The binder covered a surface made mostly of β-strands, with loops at its margins, on a PilZ domain-containing protein from Acidobacteriota. Such a surface offers backbone groups for strand pairing as well as side chains to pack against.

The target had this sequence: MMKPDSEGGHFTTERRHNDRKKLIVDVRFEGGDATGIANTRDIGSGGFYMTTTAELTTGMPLVAKLTLGGRELRLDGVVAYTDPGHGVGVRFKDISDEDLNFLESALDLDA

The starting design, an 81-residue minibinder, had this one: SNIRIRYSFVLQRGKGGILKYSVLVTRIDEEKDEEEYTTVSINGDAATSKEEILDKLRSELEKKGAASEENLNFIRRFLAQ

Predicted structure:
Amino acid sequence: MMKPDSEGGHFTTERRHNDRKKLIVDVRFEGGDATGIANTRDIGSGGFYMTTTAELTTGMPLVAKLTLGGRELRLDGVVAYTDPGHGVGVRFKDISDEDLNFLESALDLDA
Amino acid sequence: SNIRIRYSFVLQRGKGGILKYSVLVTRIDEEKDEEEYTTVSINGDAATSKEEILDKLRSELEKKGAASEENLNFIRRFLAQ
Repeated sequence: MMKPDSEGGHFTTERRHNDRKKLIVDVRFEGGDATGIANTRDIGSGGFYMTTTAELTTGMPLVAKLTLGGRELRLDGVVAYTDPGHGVGVRFKDISDEDLNFLESALDLDA
Repeated sequence: SNIRIRYSFVLQRGKGGILKYSVLVTRIDEEKDEEEYTTVSINGDAATSKEEILDKLRSELEKKGAASEENLNFIRRFLAQ
């Protein structure tokens, strides 16, 4: 099977755009030795990217409190990738059906 | 143009009792989909008062033209918990 290397990001970005919204959401987070306040750049049903200088490590657990629709939603996540000095990608883990339904509903309303 | 300025704040605990307080200022031009990042950081420890931390962060943000009372209030509340 022949395919160009390093193009997974392009396809992933296109599919994440169909699933994700460029939406600024307030985030309070705690992971590793860092505690902070940040904003998302984009957010979808599977996770978000937030702007922060926090020094985090891929695979590290992270707790995020998101303010959506006037309510705080507490979600467990894992650091999916880092862009040191600029931001951190977070993937949700073990999200309940109730929280996922709320998240998906709130993101629709903000569209 | 529609320019938005956002602050993110992080407290990160280091070795030897060092506490690093960092503010990331993001300047977003939504029409051009462009972003500029500016970081200010200061160090403190358990003896450094919250007022001193806030004053130093405010001073650094003012030097960068990025301070606002509304956004600094969120930092103030974060430090108070």

All structures and outcomes described here were computed, and none was confirmed by experiment.

In the starting complex, the binder's first strand paired with a target strand, binder Phe9, Leu11 and Arg13 making backbone hydrogen bonds with target Ile37, Thr35 and Asp33, respectively. The binder's second and third strands and second helix added side-chain contacts. Each candidate carried one change to the binder and was compared with the baseline, the best design up to that point.

The first candidate, I28L in the second strand, was predicted to bind far better and became the baseline. Isoleucine had only grazed target Ile24 and Arg41, and leucine made no lasting contact. Elsewhere, binder Ser8 exchanged its hydrogen bond to the backbone of target Thr51 for bonds to target Thr52 and the Ile37 backbone, and packed against Thr52. The benefit may have been indirect, arising from how the binder's sheet sat on the target.

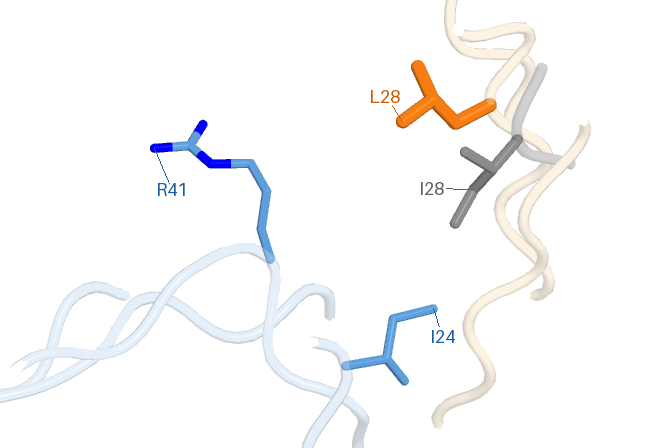
The I28L change is shown with target Ile24 and Arg41, with the old side chain in gray, the new one in orange and target residues in blue. Throughout, dashed lines are the polar contacts of just the one model drawn; some don't hold up in repeat predictions, and the text doesn't count them.

Q81H, at the binder's C-terminus, gave a candidate predicted to bind far worse. Glutamine had lightly touched target Arg28 in the baseline, whereas histidine found no steady partner. So small a loss did not readily explain so large an effect.

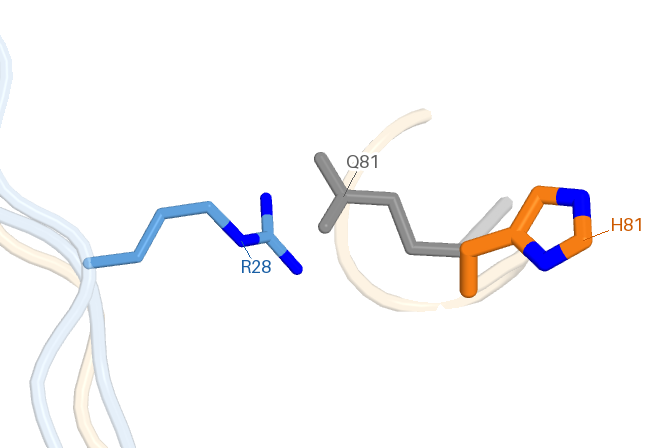
The Q81H change is shown with target Arg28.

With S8D in the first strand, predicted binding was much worse. Aspartate kept serine's contacts with target Ala38 and Thr52 but lost the bond to the Ile37 backbone. Binder Leu24 also came away from target Thr51 and Thr52, and binder Tyr37 from target His86. A carboxylate is costly to strip of water, and it probably suited this uncharged patch poorly.

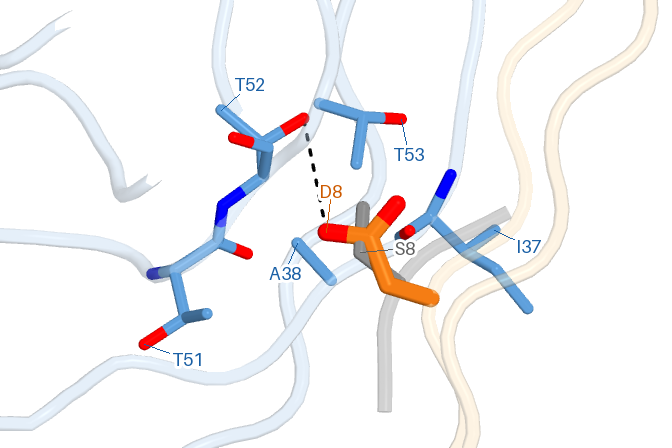
The S8D change is shown among target Ile37, Ala38, Thr51, Thr52 and Thr53.

One position earlier, Y7V was also predicted to bind far worse. The backbone of tyrosine had hydrogen-bonded to target Asn39, extending the strand pairing, while valine hardly reached that residue. Binder Ser8 gave up target Ile37 and Thr52 and returned to the Thr51 backbone. Valine's usual preference for β-strands did not preserve the pairing.

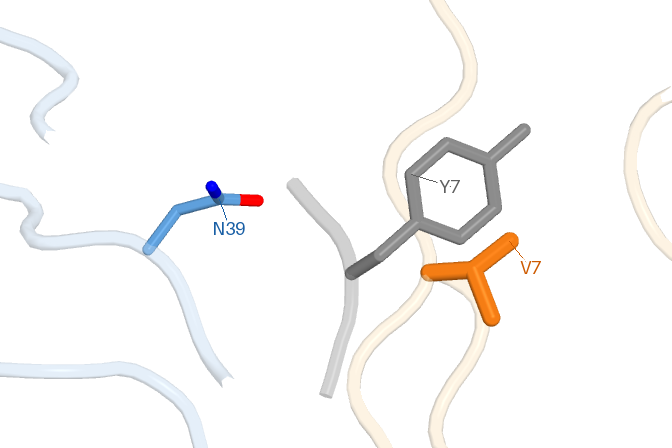
The Y7V change appears beside target Asn39.

The Y7L candidate was expected to bind much worse than the baseline too. The backbone bonds to target Asn39 disappeared again, and binder Ser8 switched partners in the same way. Two aliphatic replacements with one result suggested that this side chain influenced where its own backbone lay.

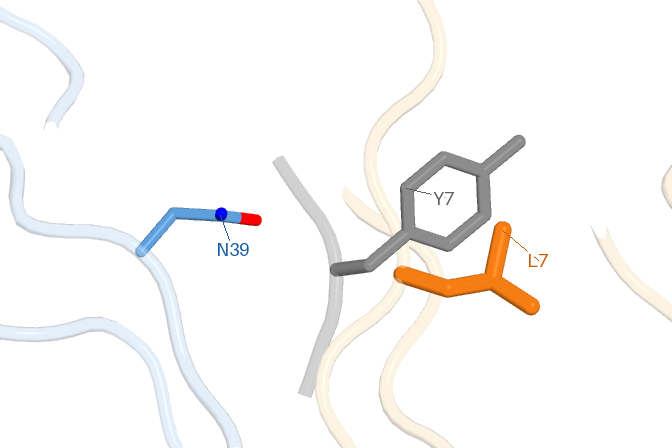
The Y7L change appears beside target Asn39.

F9Y added a hydroxyl group in the middle of the first strand, and the design was predicted to bind far worse. The backbone bond to target Ile37 survived, but binder Arg6 lost its packing against target Asn39, and binder Ser8 traded its two hydrogen bonds for the one to target Thr51. The longer, more polar ring may have been hard to accommodate without disturbing its neighbors.

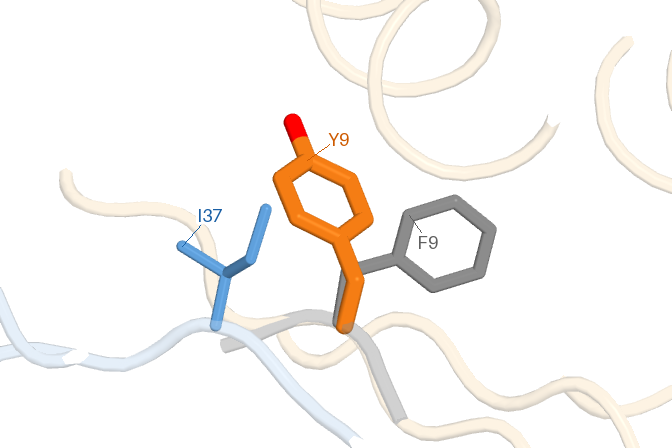
The F9Y change is drawn with target Ile37.

Further along that strand, Q12H left predicted binding about the same. Histidine retained glutamine's packing against target Ala34 and Glu55 and its hydrogen bond to the Glu55 backbone, while touching target Ala54 in place of Asp33. Either polar side chain apparently served, and the baseline kept glutamine.

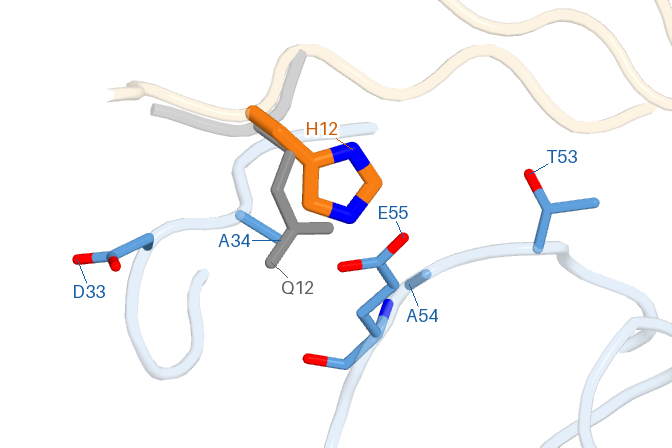
The Q12H change is shown with target Asp33, Ala34, Ala54 and Glu55.

The Q81Y candidate was predicted to bind about as well as the baseline and was not carried forward. Tyrosine lay against target Arg28 and Ile37, where glutamine had only brushed Arg28. The added contact brought no clear benefit, though it showed that a ring as such was not what had made histidine costly here.

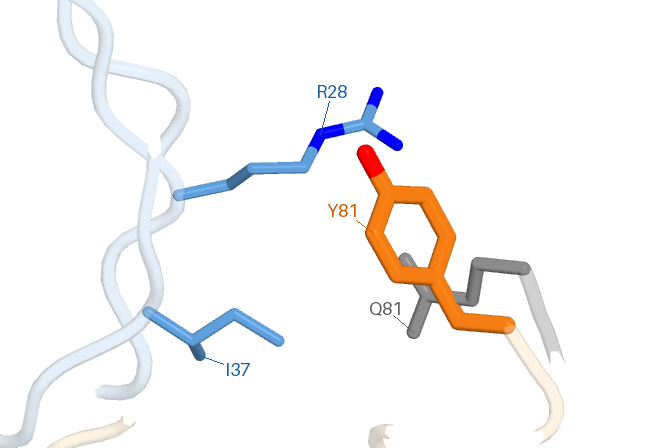
The Q81Y change is shown with target Arg28 and Ile37.

L11F, in the first strand, made predicted binding far worse. Phenylalanine preserved the backbone bond to target Thr35, and the only contact lost was between binder Arg6 and target Asn39. The ring may have been too bulky for leucine's place, but the contacts left the size of the penalty unexplained.

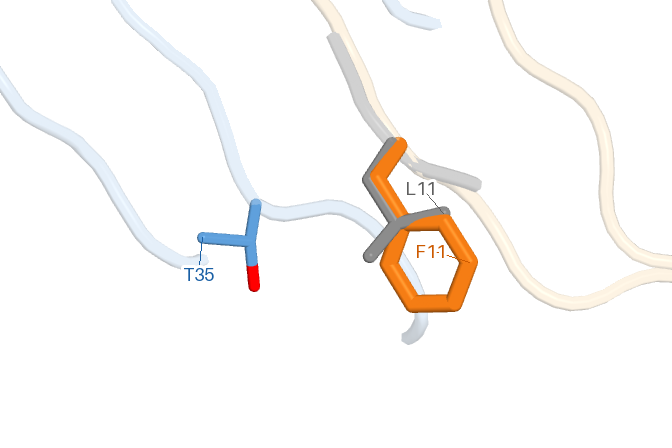
The L11F change is drawn with target Thr35.

Little difference in binding was predicted for S22H in the second strand. Serine had skimmed target Thr53, and histidine rested against target Glu55. Binder Val10 and Thr39 gained contacts with target Phe29 and Thr53, respectively, while binder Tyr37 lost target His86. Gains and losses may have offset each other, and serine stayed.

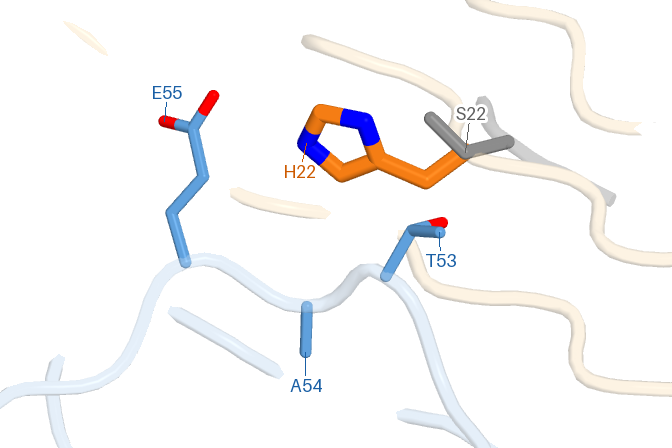
The S22H change is shown near target Thr53, Ala54 and Glu55.

In the same strand, T26I was predicted to bind neither better nor worse. Isoleucine packed against target Thr51, which threonine had scarcely touched. This extra nonpolar contact seemed to count for little, and the baseline stood.

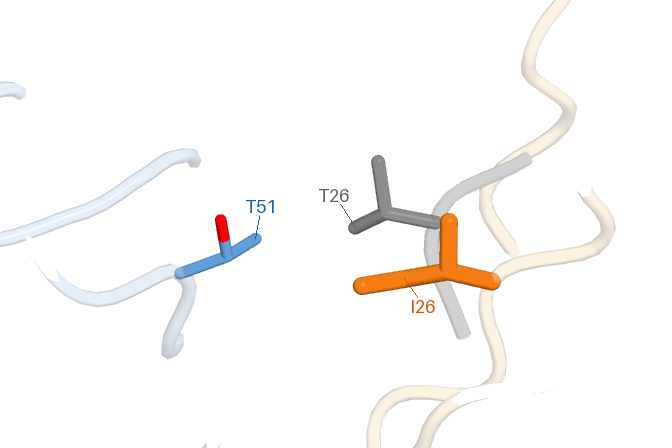
The T26I change appears beside target Thr51.

The S8W candidate was predicted to bind much worse. Tryptophan spread over target Ile37, Ala38 and Asn39 but made neither of serine's hydrogen bonds, and binder Arg6 lost its contact with target Asn39. Taken with S8D, this suggested that the site between the target's strand and its Thr52 loop suited a small, neutral, polar group.

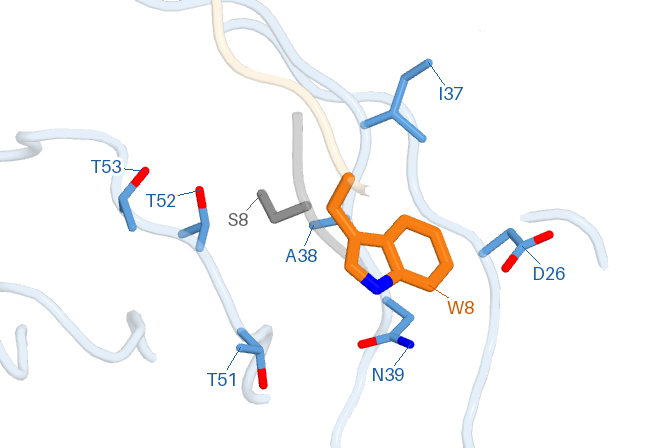
The S8W change is shown among target Ile37, Ala38, Asn39, Thr51 and Thr52.

R4M, near the start of the first strand, had no clear effect on predicted binding and was set aside. Methionine kept arginine's packing against target Ile24 but lacked its hydrogen bond to the backbone of target Lys22. That bond and the positive charge both appeared dispensable.

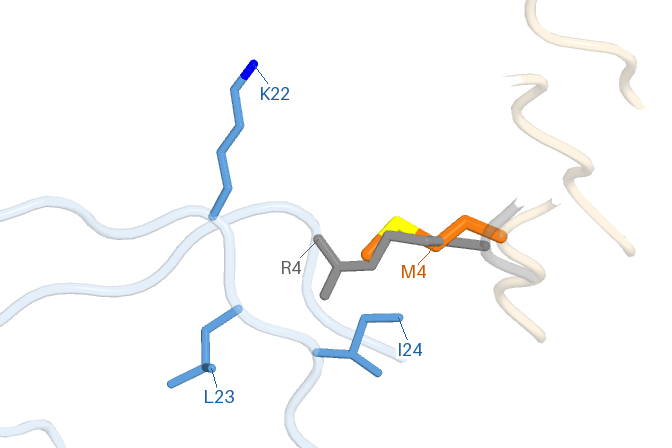
The R4M change is drawn with target Lys22, Leu23 and Ile24.

At the strand's other end, R13P was predicted to bind much like the baseline, which kept arginine. Proline has no amide hydrogen, and the backbone bond to target Asp33 gave way to packing against that residue. Binder Gln12 gained a hydrogen bond to the same aspartate, which may have compensated at the edge of the pairing.

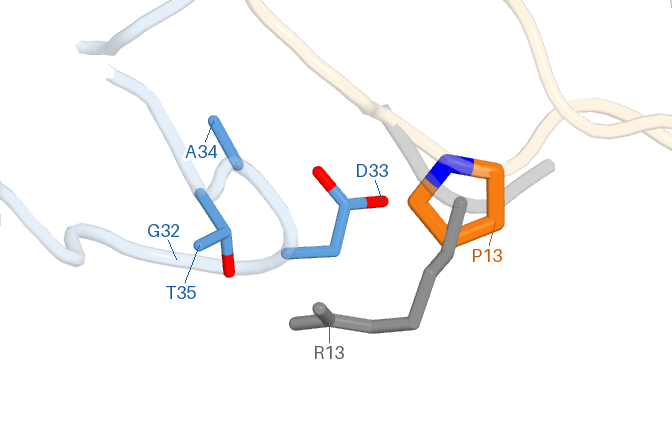
The R13P change is shown with target Gly32, Asp33, Ala34 and Thr35.

Predicted binding was also essentially level with R4F, and the change was not kept. Like methionine, phenylalanine covered target Ile24 without bonding to target Lys22. Three quite different side chains thus seemed to offer enough nonpolar surface for this contact.

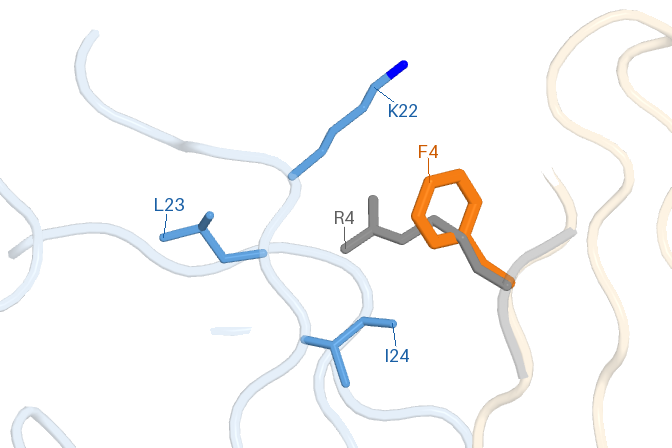
The R4F change is drawn with target Lys22, Leu23 and Ile24.

F74V, in the second helix, gave a candidate expected to bind about equally well. Valine barely reached target Ile37, against which phenylalanine had packed, while binder Phe78 picked up contact with target Thr35. The large ring appeared inessential, although it remained in the baseline.

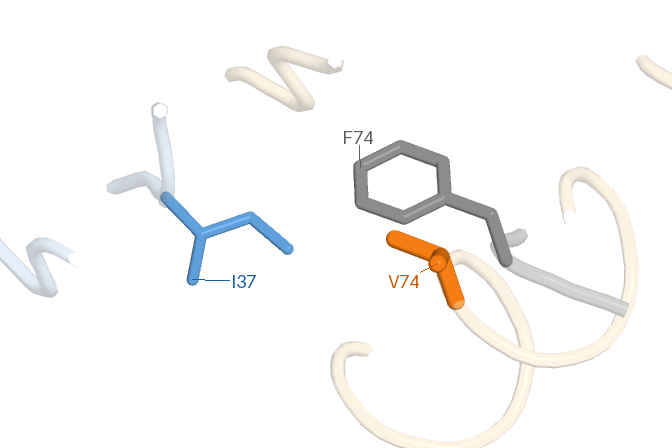
The F74V change appears beside target Ile37.

The Y7R candidate was predicted to bind better and became the baseline, with I28L retained. Arginine kept the backbone bonds to target Asn39 that valine and leucine had lost. Binder Arg77 gained a salt bridge to target Asp26, and binder Leu24 and Phe78 gained packing against target His86 and Thr35, respectively. In exchange, binder Ser8 lost its bond to the backbone of target Ile37, and binder Lys20 its salt bridge to target Glu55. Arginine and tyrosine are both long with polar ends, which may be why both supported the pairing; arginine's advantage probably lay in the adjustments elsewhere.

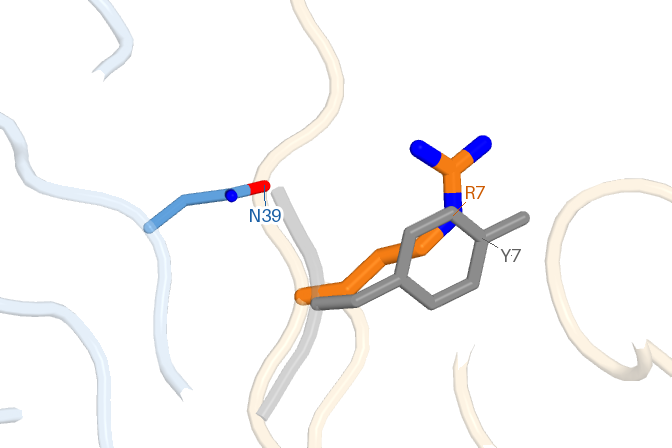
The Y7R change appears beside target Asn39.

Against this new baseline, K56M in the first helix was predicted to bind about the same and was not adopted. Neither lysine nor methionine made a persistent contact with the target, consistent with a position outside the interface.

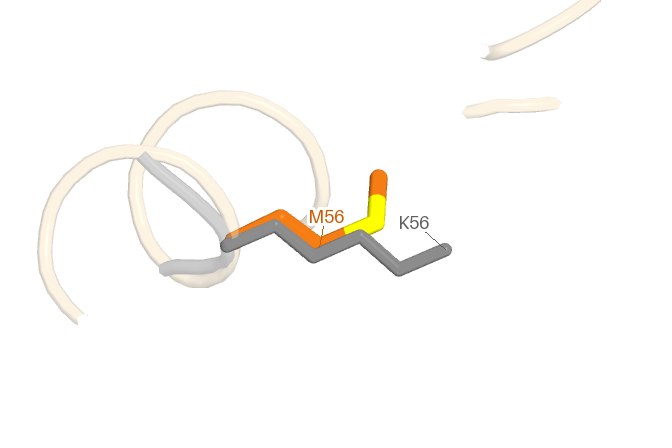
The K56M change is shown with no target residue close enough to be drawn.

Y37E, in the third strand, left predicted binding much as it was, so tyrosine stayed. Glutamate preserved the packing against target His86 and added a hydrogen bond to it. Competition from water may have left that bond with little net value.

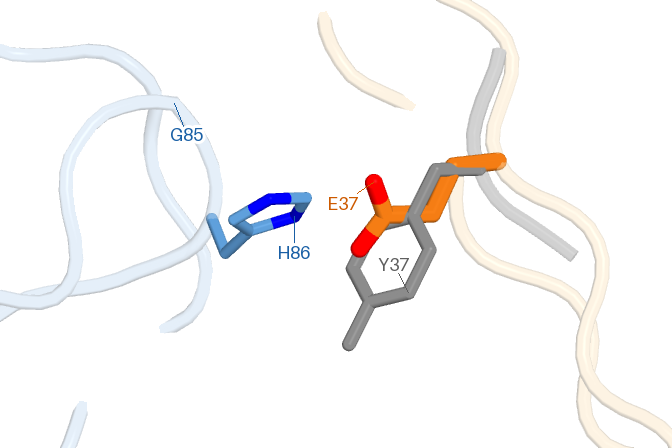
The Y37E change is shown with target Gly85 and His86.

The best design of the series therefore carried I28L and Y7R. It was predicted to bind far better than the starting design, and its interface was modelled with confidence.

Its sequence was: SNIRIRRSFVLQRGKGGILKYSVLVTRLDEEKDEEEYTTVSINGDAATSKEEILDKLRSELEKKGAASEENLNFIRRFLAQ

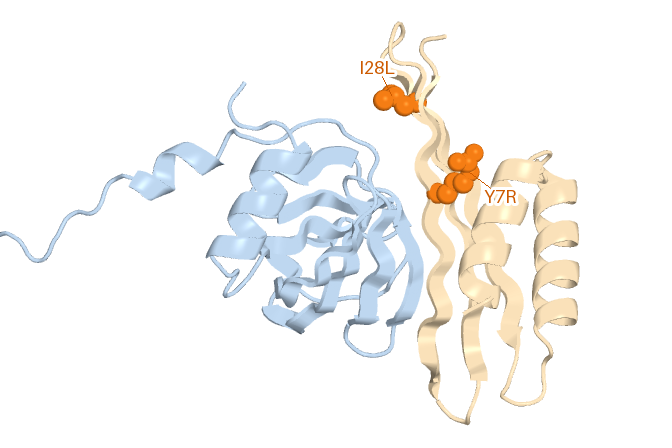
The whole final complex is shown with the target in pale blue, the binder in pale orange and the side chains that differ from the start as orange spheres.

For this target, the predictions favored a binder strand whose positions 7, 9, 11 and 13 paired through the backbone with target Asn39, Ile37, Thr35 and Asp33. Side chains mattered along most of that stretch, even where the backbone made the bonds. Binder position 7 did best with arginine, followed by tyrosine, and poorly with valine or leucine. Position 8 favored a small serine bonded to target Thr52 over a charged or bulky residue, position 9 phenylalanine over tyrosine, and position 11 leucine over phenylalanine. Beyond that strand, leucine was strongly preferred to isoleucine at binder position 28 despite making no steady contact, and position 81, beside target Arg28, accepted glutamine or tyrosine but not histidine.

Around this core, binder Leu24 covered target Thr51 to Thr53, binder Phe78 lay over target Thr35 to Ile37, and binder Arg77 paired with target Asp26, although none of the three was varied. Binder positions 4, 12, 13, 22, 26, 37, 56 and 74 tolerated the changes tried, and extra contacts there brought no clear gain. The predictions thus favored keeping the central strand pairing intact, with closely fitting side chains, over adding contacts at its margins.